Target, the sex-regulated protein janus-B from Rhabditida: MVSQVENVDLDPKGTFKYILIKVVDNQSKESKFIVRGYKRCGYHADILDEVMRTEQKRGLDLDFDCVGGGRIRHEPEKHELLVYGYSQGYGQADHQKSVDIIKTKYPGYNVTFSNEGY

Starting design, a 73-residue minibinder: QSPEQLRAFFQKIREIRAAMEARIEAASAAQGSEEEKEEARLRIVRQYLGLMLHYAREPGLEPYAEGFAQLLQ

Here is the predicted structure of the unmutated complex.
Amino acid sequence: MVSQVENVDLDPKGTFKYILIKVVDNQSKESKFIVRGYKRCGYHADILDEVMRTEQKRGLDLDFDCVGGGRIRHEPEKHELLVYGYSQGYGQADHQKSVDIIKTKYPGYNVTFSNEGY
Amino acid sequence: QSPEQLRAFFQKIREIRAAMEARIEAASAAQGSEEEKEEARLRIVRQYLGLMLHYAREPGLEPYAEGFAQLLQ
Repeated sequence: MVSQVENVDLDPKGTFKYILIKVVDNQSKESKFIVRGYKRCGYHADILDEVMRTEQKRGLDLDFDCVGGGRIRHEPEKHELLVYGYSQGYGQADHQKSVDIIKTKYPGYNVTFSNEGY
Repeated sequence: QSPEQLRAFFQKIREIRAAMEARIEAASAAQGSEEEKEEARLRIVRQYLGLMLHYAREPGLEPYAEGFAQLLQ
């Protein structure tokens, strides 16, 4: 069930807000963490709203818990992703965890984090 | 808070409530026991109230966040 949710979905270029989400399958109790970030989302909560609406269409019995946020700078020409900052509402994500997850989709990238900035 | 920020906030809350109601309708129409349907509906409510709470905690809307937090207790 959680395997049907993509681990990473990020805008292809630019600087945008991101969140780290814990996904729980309410039937099996299996869980994982996923990363989402979109320039179209003005608030971190917008990202969670979109993820919940997307997964509603799939009919899966999943729970989504935002465990922190920040920003991502995605420079595809340089194969670079920087994870940094925090969400005022959700707090700062464990950026190391986010980086580790992002690398599963971007294995040739230089993916780094900073706990500074906003 | 500016009047524009308050209008945008309440419009977003109305949209989230509508999405929640649609999910509750779908859960009520699904296959399963009445206990399973009630559990699904309660999970949906908790998730959407949590989302509304975090919108209320955005800069400039802190007083509304306290009211939302009380509703979740």

The site on the target centered on a helical stretch comprising H44, A45, D46, L48, D49, M52, R53 and Q56. Around it lay the strand residues L62, D63 and F64 and the loop residues N26, Y43, D61 and S87 to Y90. The binder met this surface with its first two helices.

All structures and binding effects described here were computed, not measured. A script chose the mutations and made each design from the template, meaning the best design up to that point.

The first design carried Q47S. In the binder's second helix, Q47 lay against target M52 and D63 and hydrogen-bonded to the backbone of F64. Predicted binding of this variant was weaker than the template's, and the template was kept. The variant could not be placed reliably on the target. Serine is polar too, but probably too short to reach the strand backbone.

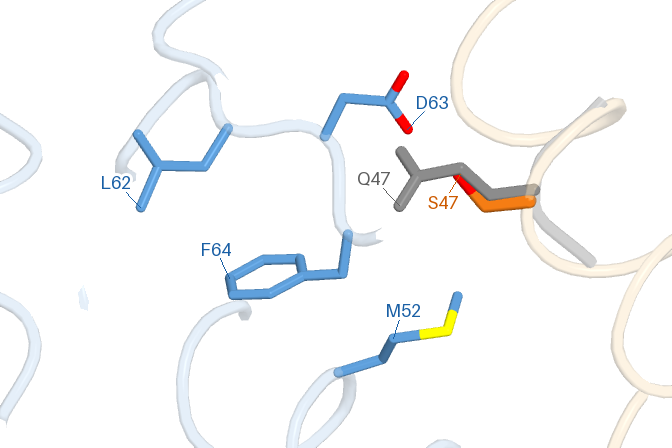
Q47S laid onto the template's pose near target M52, D63 and F64, with the old side chain in gray, the new one in orange and target residues in blue. Here and below, any dashes link polar atoms that lie close in one sampled model; only those that persist from model to model count as bonds in the text.

E15D and A19Q came together in the first helix, where E15 grazed target R53 and A19 grazed R53 and Q56. With both mutations, the binder was predicted to grip the target better, and it became the template. D15 remained marginal, while Q19 rested against R53, and binder H54 gained a hydrogen bond to the backbone of target G89. Glutamine's longer reach may have helped, but neither mutation was tested alone.

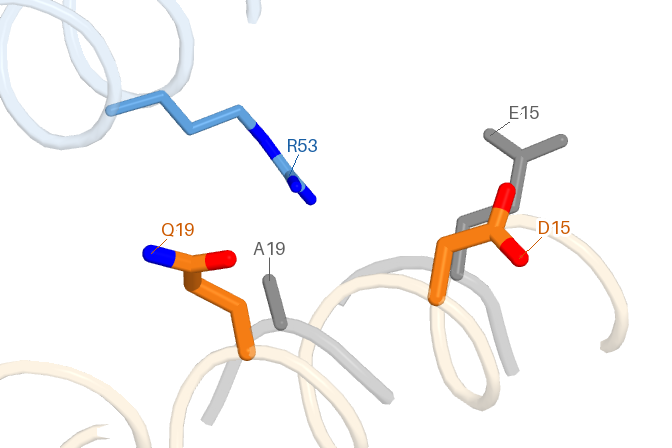
E15D and A19Q beside target R53.

Next came R43Q, in the second helix. R43 leaned on target N26, hydrogen-bonded to it and formed a salt bridge with D61. The mutation hurt predicted binding and was dropped. Q43 only brushed target N26 and D63. Being shorter and uncharged, glutamine was presumably a poor match for this acidic edge of the site.

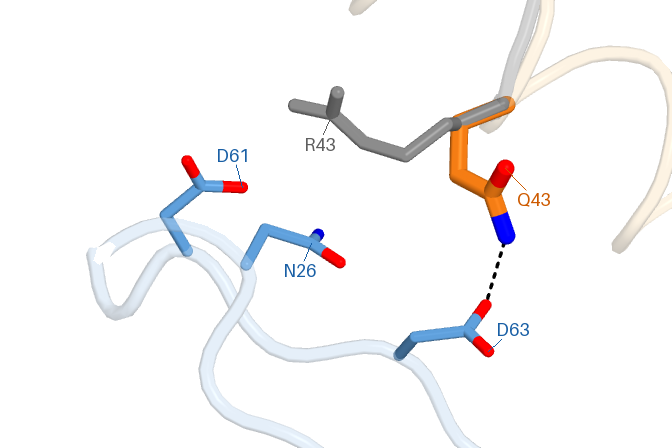
R43Q with target N26, D61 and D63.

K12Y replaced a first-helix lysine that formed salt bridges with target D46 and D49. Compared with the template, this design showed a large loss of predicted affinity and was set aside. No dependable bound arrangement emerged. Tyrosine has no positive charge to offer the aspartates, which likely accounted for the loss.

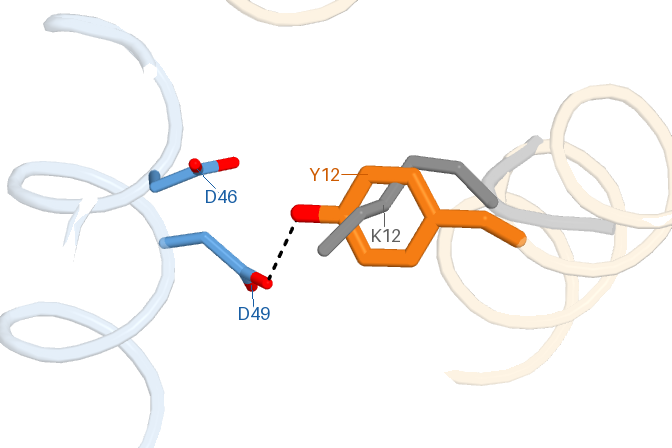
K12Y with target D46 and D49.

Q5E and H54A were made together. Binder Q5 had no lasting contact with the target, whereas H54, in the second helix, sat against target G89 and Y90 and hydrogen-bonded to the G89 backbone. Computed binding was on par with the template's, so neither mutation was kept. E5 stayed out of the interface, A54 still touched Y90, and binder R43 lost its salt bridge to target D61. The histidine seemed dispensable, although the paired mutations could have masked each other.

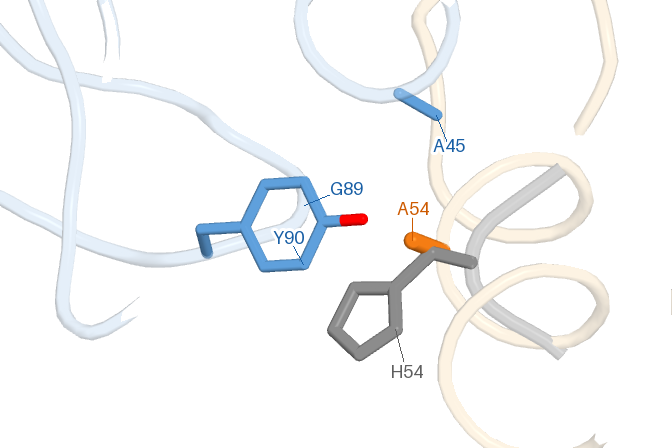
H54A with target A45, G89 and Y90.

Q47N and L51V shortened two side chains of the second helix. Q47 met target M52, D63 and the F64 backbone, and L51 nestled among A45, L48 and D49. With this pair, the binder was predicted to grip far worse, and the template stood. Its position on the target was uncertain. Asparagine may have fallen short of the strand, as suggested for serine, and valine may have underfilled the leucine's space, but their effects could not be separated.

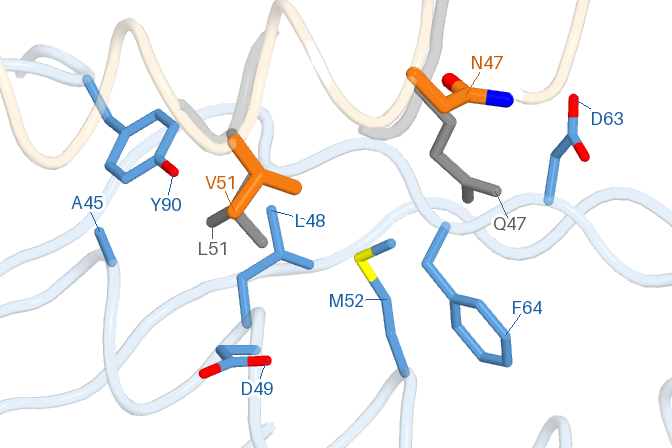
Q47N and L51V laid onto the template's pose near target A45, L48, D49, M52, D63 and F64.

The next design combined R23K and Y48F. In the first helix, R23 lay along target Q56 and hydrogen-bonded to it; in the second, Y48 rested on target M52. The pair hurt predicted binding badly and was discarded. The model gave no trustworthy placement. Both mutations looked conservative, yet one removed arginine's broad hydrogen-bonding group and the other tyrosine's hydroxyl. Either could have been responsible.

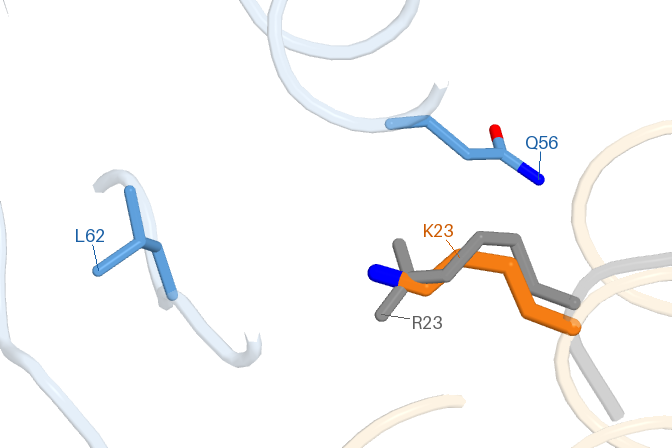
R23K with target Q56 and L62.

P59T altered the end of the second helix, where P59 made only glancing contact with target Q88. Relative to the template, this design showed a large gain in predicted affinity and became the new template. T59 settled against target Y43, and binder E58 gained a hydrogen bond to target H44, while binder Y55 lost its packing and hydrogen bonds with target D46. Replacing the rigid proline may have let this end of the helix reseat against Y43 and H44.

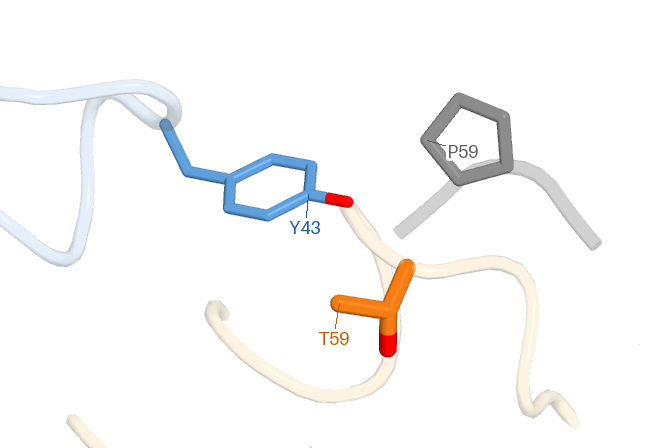
P59T beside target Y43, with the old binder laid onto the new pose.

E58N changed the neighboring position. Binder E58 now lay against target Y43 and H44, with hydrogen bonds to H44 and to the backbone of H44 and A45. Predicted binding was much weaker than the template's, and E58 stayed. N58 kept only the contact with Y43. Hydrogen bonds returned from binder R23 to target Q56 and from binder Y55 to target D46, without making up the loss. Glutamate's length and charge probably suited the backbone NH groups at the start of the target helix.

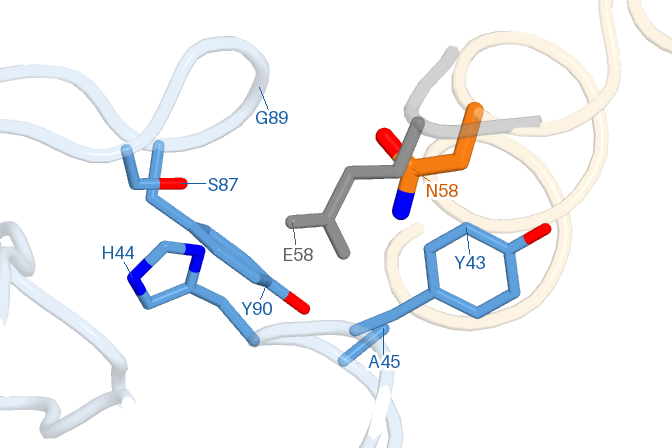
E58N with target Y43, H44 and A45.

K12V returned to the binder lysine that paired with target D46 and D49. With valine there, the modelled grip was far worse, and the design was dropped. It found no well-defined position on the target. A small nonpolar residue had now fared as poorly as a large aromatic one, pointing to the missing charge as the common cause.

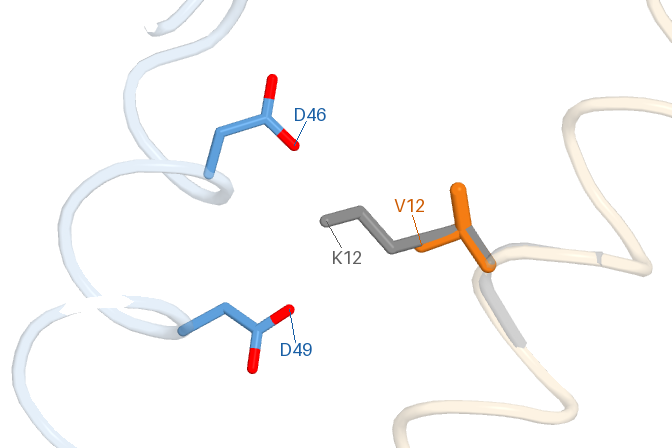
K12V laid onto the template's pose near target D46 and D49.

Next was L51F. In this template, binder L51 was surrounded by target A45, L48, D49 and M52. The mutation sharply reduced predicted binding and was not kept. The modelled complex was unreliable. Phenylalanine preserved the nonpolar character, but its rigid ring was probably too bulky for the space against the target helix.

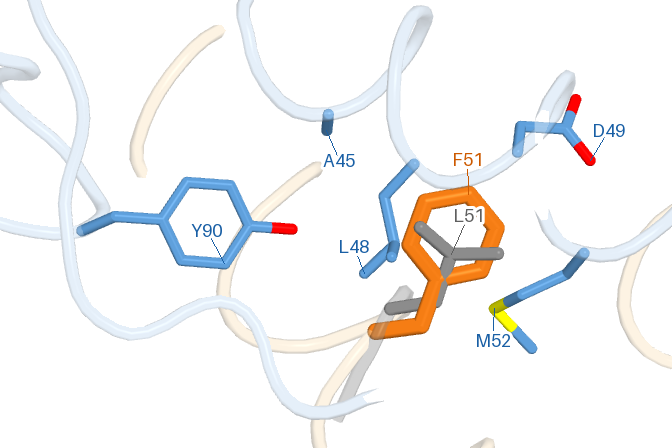
L51F with target A45, L48, D49 and M52.

L51W put tryptophan in place of the same leucine, among target A45, L48, D49 and M52. Against the template, this design showed a large loss of computed affinity, and L51 was retained. Again no clear binding arrangement was found. Taken with phenylalanine and the earlier paired valine, this suggested that leucine's size and shape mattered beyond its hydrophobicity.

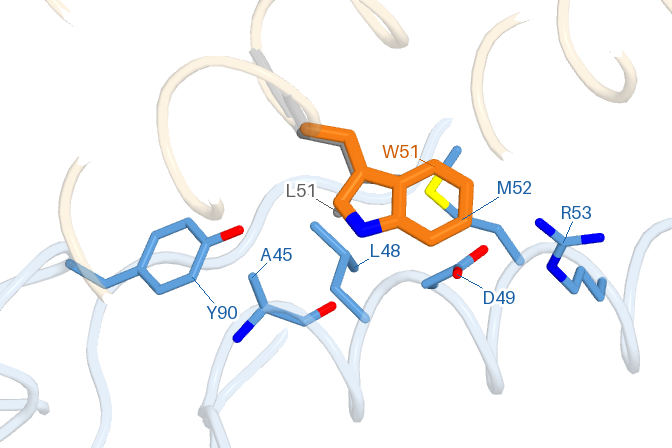
L51W laid onto the template's pose near target A45, L48, D49 and M52.

R23P replaced the first-helix arginine that rested on target Q56. Binding of this variant was predicted to be much weaker, leaving the template unchanged. Its placement was too uncertain to read contacts from. Proline removed the long side chain and, lacking a backbone NH, probably disturbed the helix too, so the result said little about arginine itself.

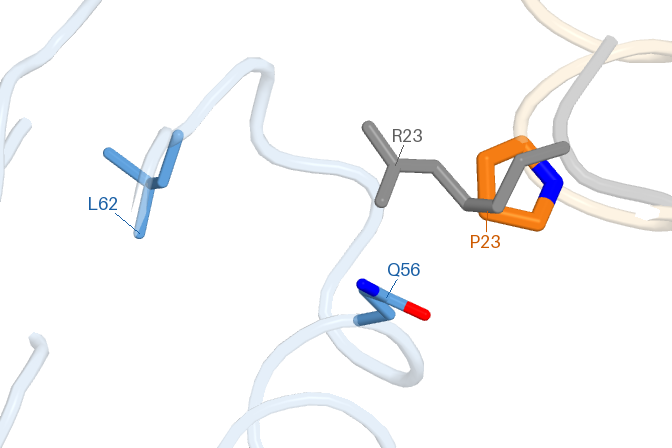
R23P laid onto the template's pose near target Q56 and L62.

E21L changed a first-helix residue with no persistent target contact. With leucine there, the binder was predicted to grip about the same, and the mutation was not carried forward. L21 also stayed clear of the target, which likely explained the tolerance. Binder R23 regained its hydrogen bond to target Q56, with no evident benefit.

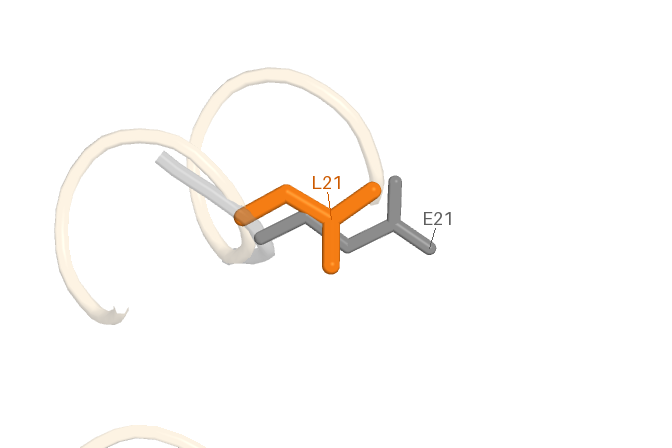
E21L, with no target residue close enough to be drawn.

Y55M came next. In the second helix, Y55 lay against target Y43 and A45. The mutation did great harm to predicted binding and was dropped. The variant could not be positioned with any certainty. Since the template already lacked the hydrogen bonds from Y55 to target D46, the more likely loss was the flat ring, whose packing a flexible methionine may not have reproduced.

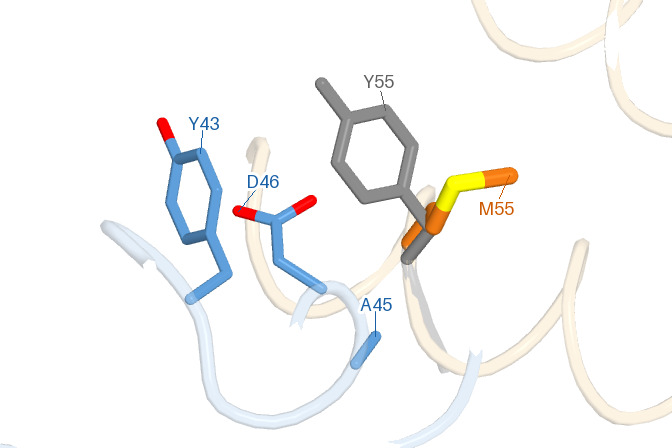
Y55M laid onto the template's pose near target Y43, A45 and D46.

H54A was then made alone, on the template containing T59. Binder H54 sat against target G89 and Y90. Compared with the template, this design showed a gain in predicted affinity and replaced it. A54 kept both contacts, and binder R57 and E58 now also reached target G89, although binder R43 lost its salt bridge to target D61. The smaller side chain may have let the helix approach the loop more closely. The earlier neutral result with H54A involved both Q5E and a proline at 59, so either difference could explain the contrast.

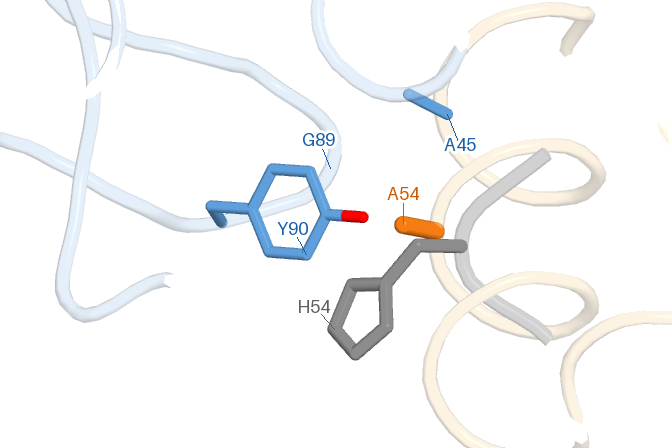
H54A with target A45, G89 and Y90.

This design was the best overall, carrying E15D, A19Q, H54A and P59T: QSPEQLRAFFQKIRDIRAQMEARIEAASAAQGSEEEKEEARLRIVRQYLGLMLAYARETGLEPYAEGFAQLLQ

Its predicted binding was far better than that of the starting design, and its interface was modelled with confidence. In that model, binder Q19 hydrogen-bonded to target R53 and Q56, and binder R43 formed a salt bridge with target D63.

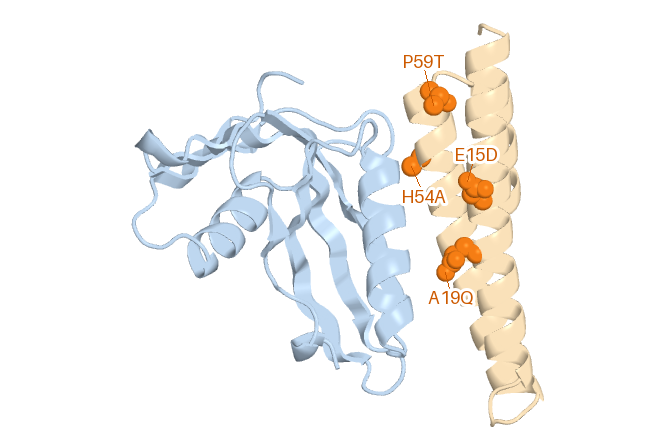
The whole final complex, with the target in pale blue, the binder in pale orange and side chains that differ from the start as orange spheres.

For this target, the predictions favored a binder with leucine at 51 against the target helix and an aromatic ring at 55 against target Y43 and A45. They favored long, positive side chains facing the acidic patches: binder K12 near target D46 and D49, and binder R43 near target D61 and D63. They also favored polar side chains long enough to reach the target's backbone, with Q47 meeting F64 and E58 meeting H44 and A45.

Toward the end of the binder's second helix, threonine was preferred to proline at 59, and, with that in place, alanine to histidine at 54. Support for D15 and Q19, and for keeping R23 and Y48, was less specific because it came mainly from paired mutations. The predictions argued against removing the charge at 12 or 43, shortening 47 or 58, placing aromatic rings at 51, swapping the ring at 55 for methionine, or putting proline at 23. The changes at 5 and 21, away from the interface, brought no apparent gain.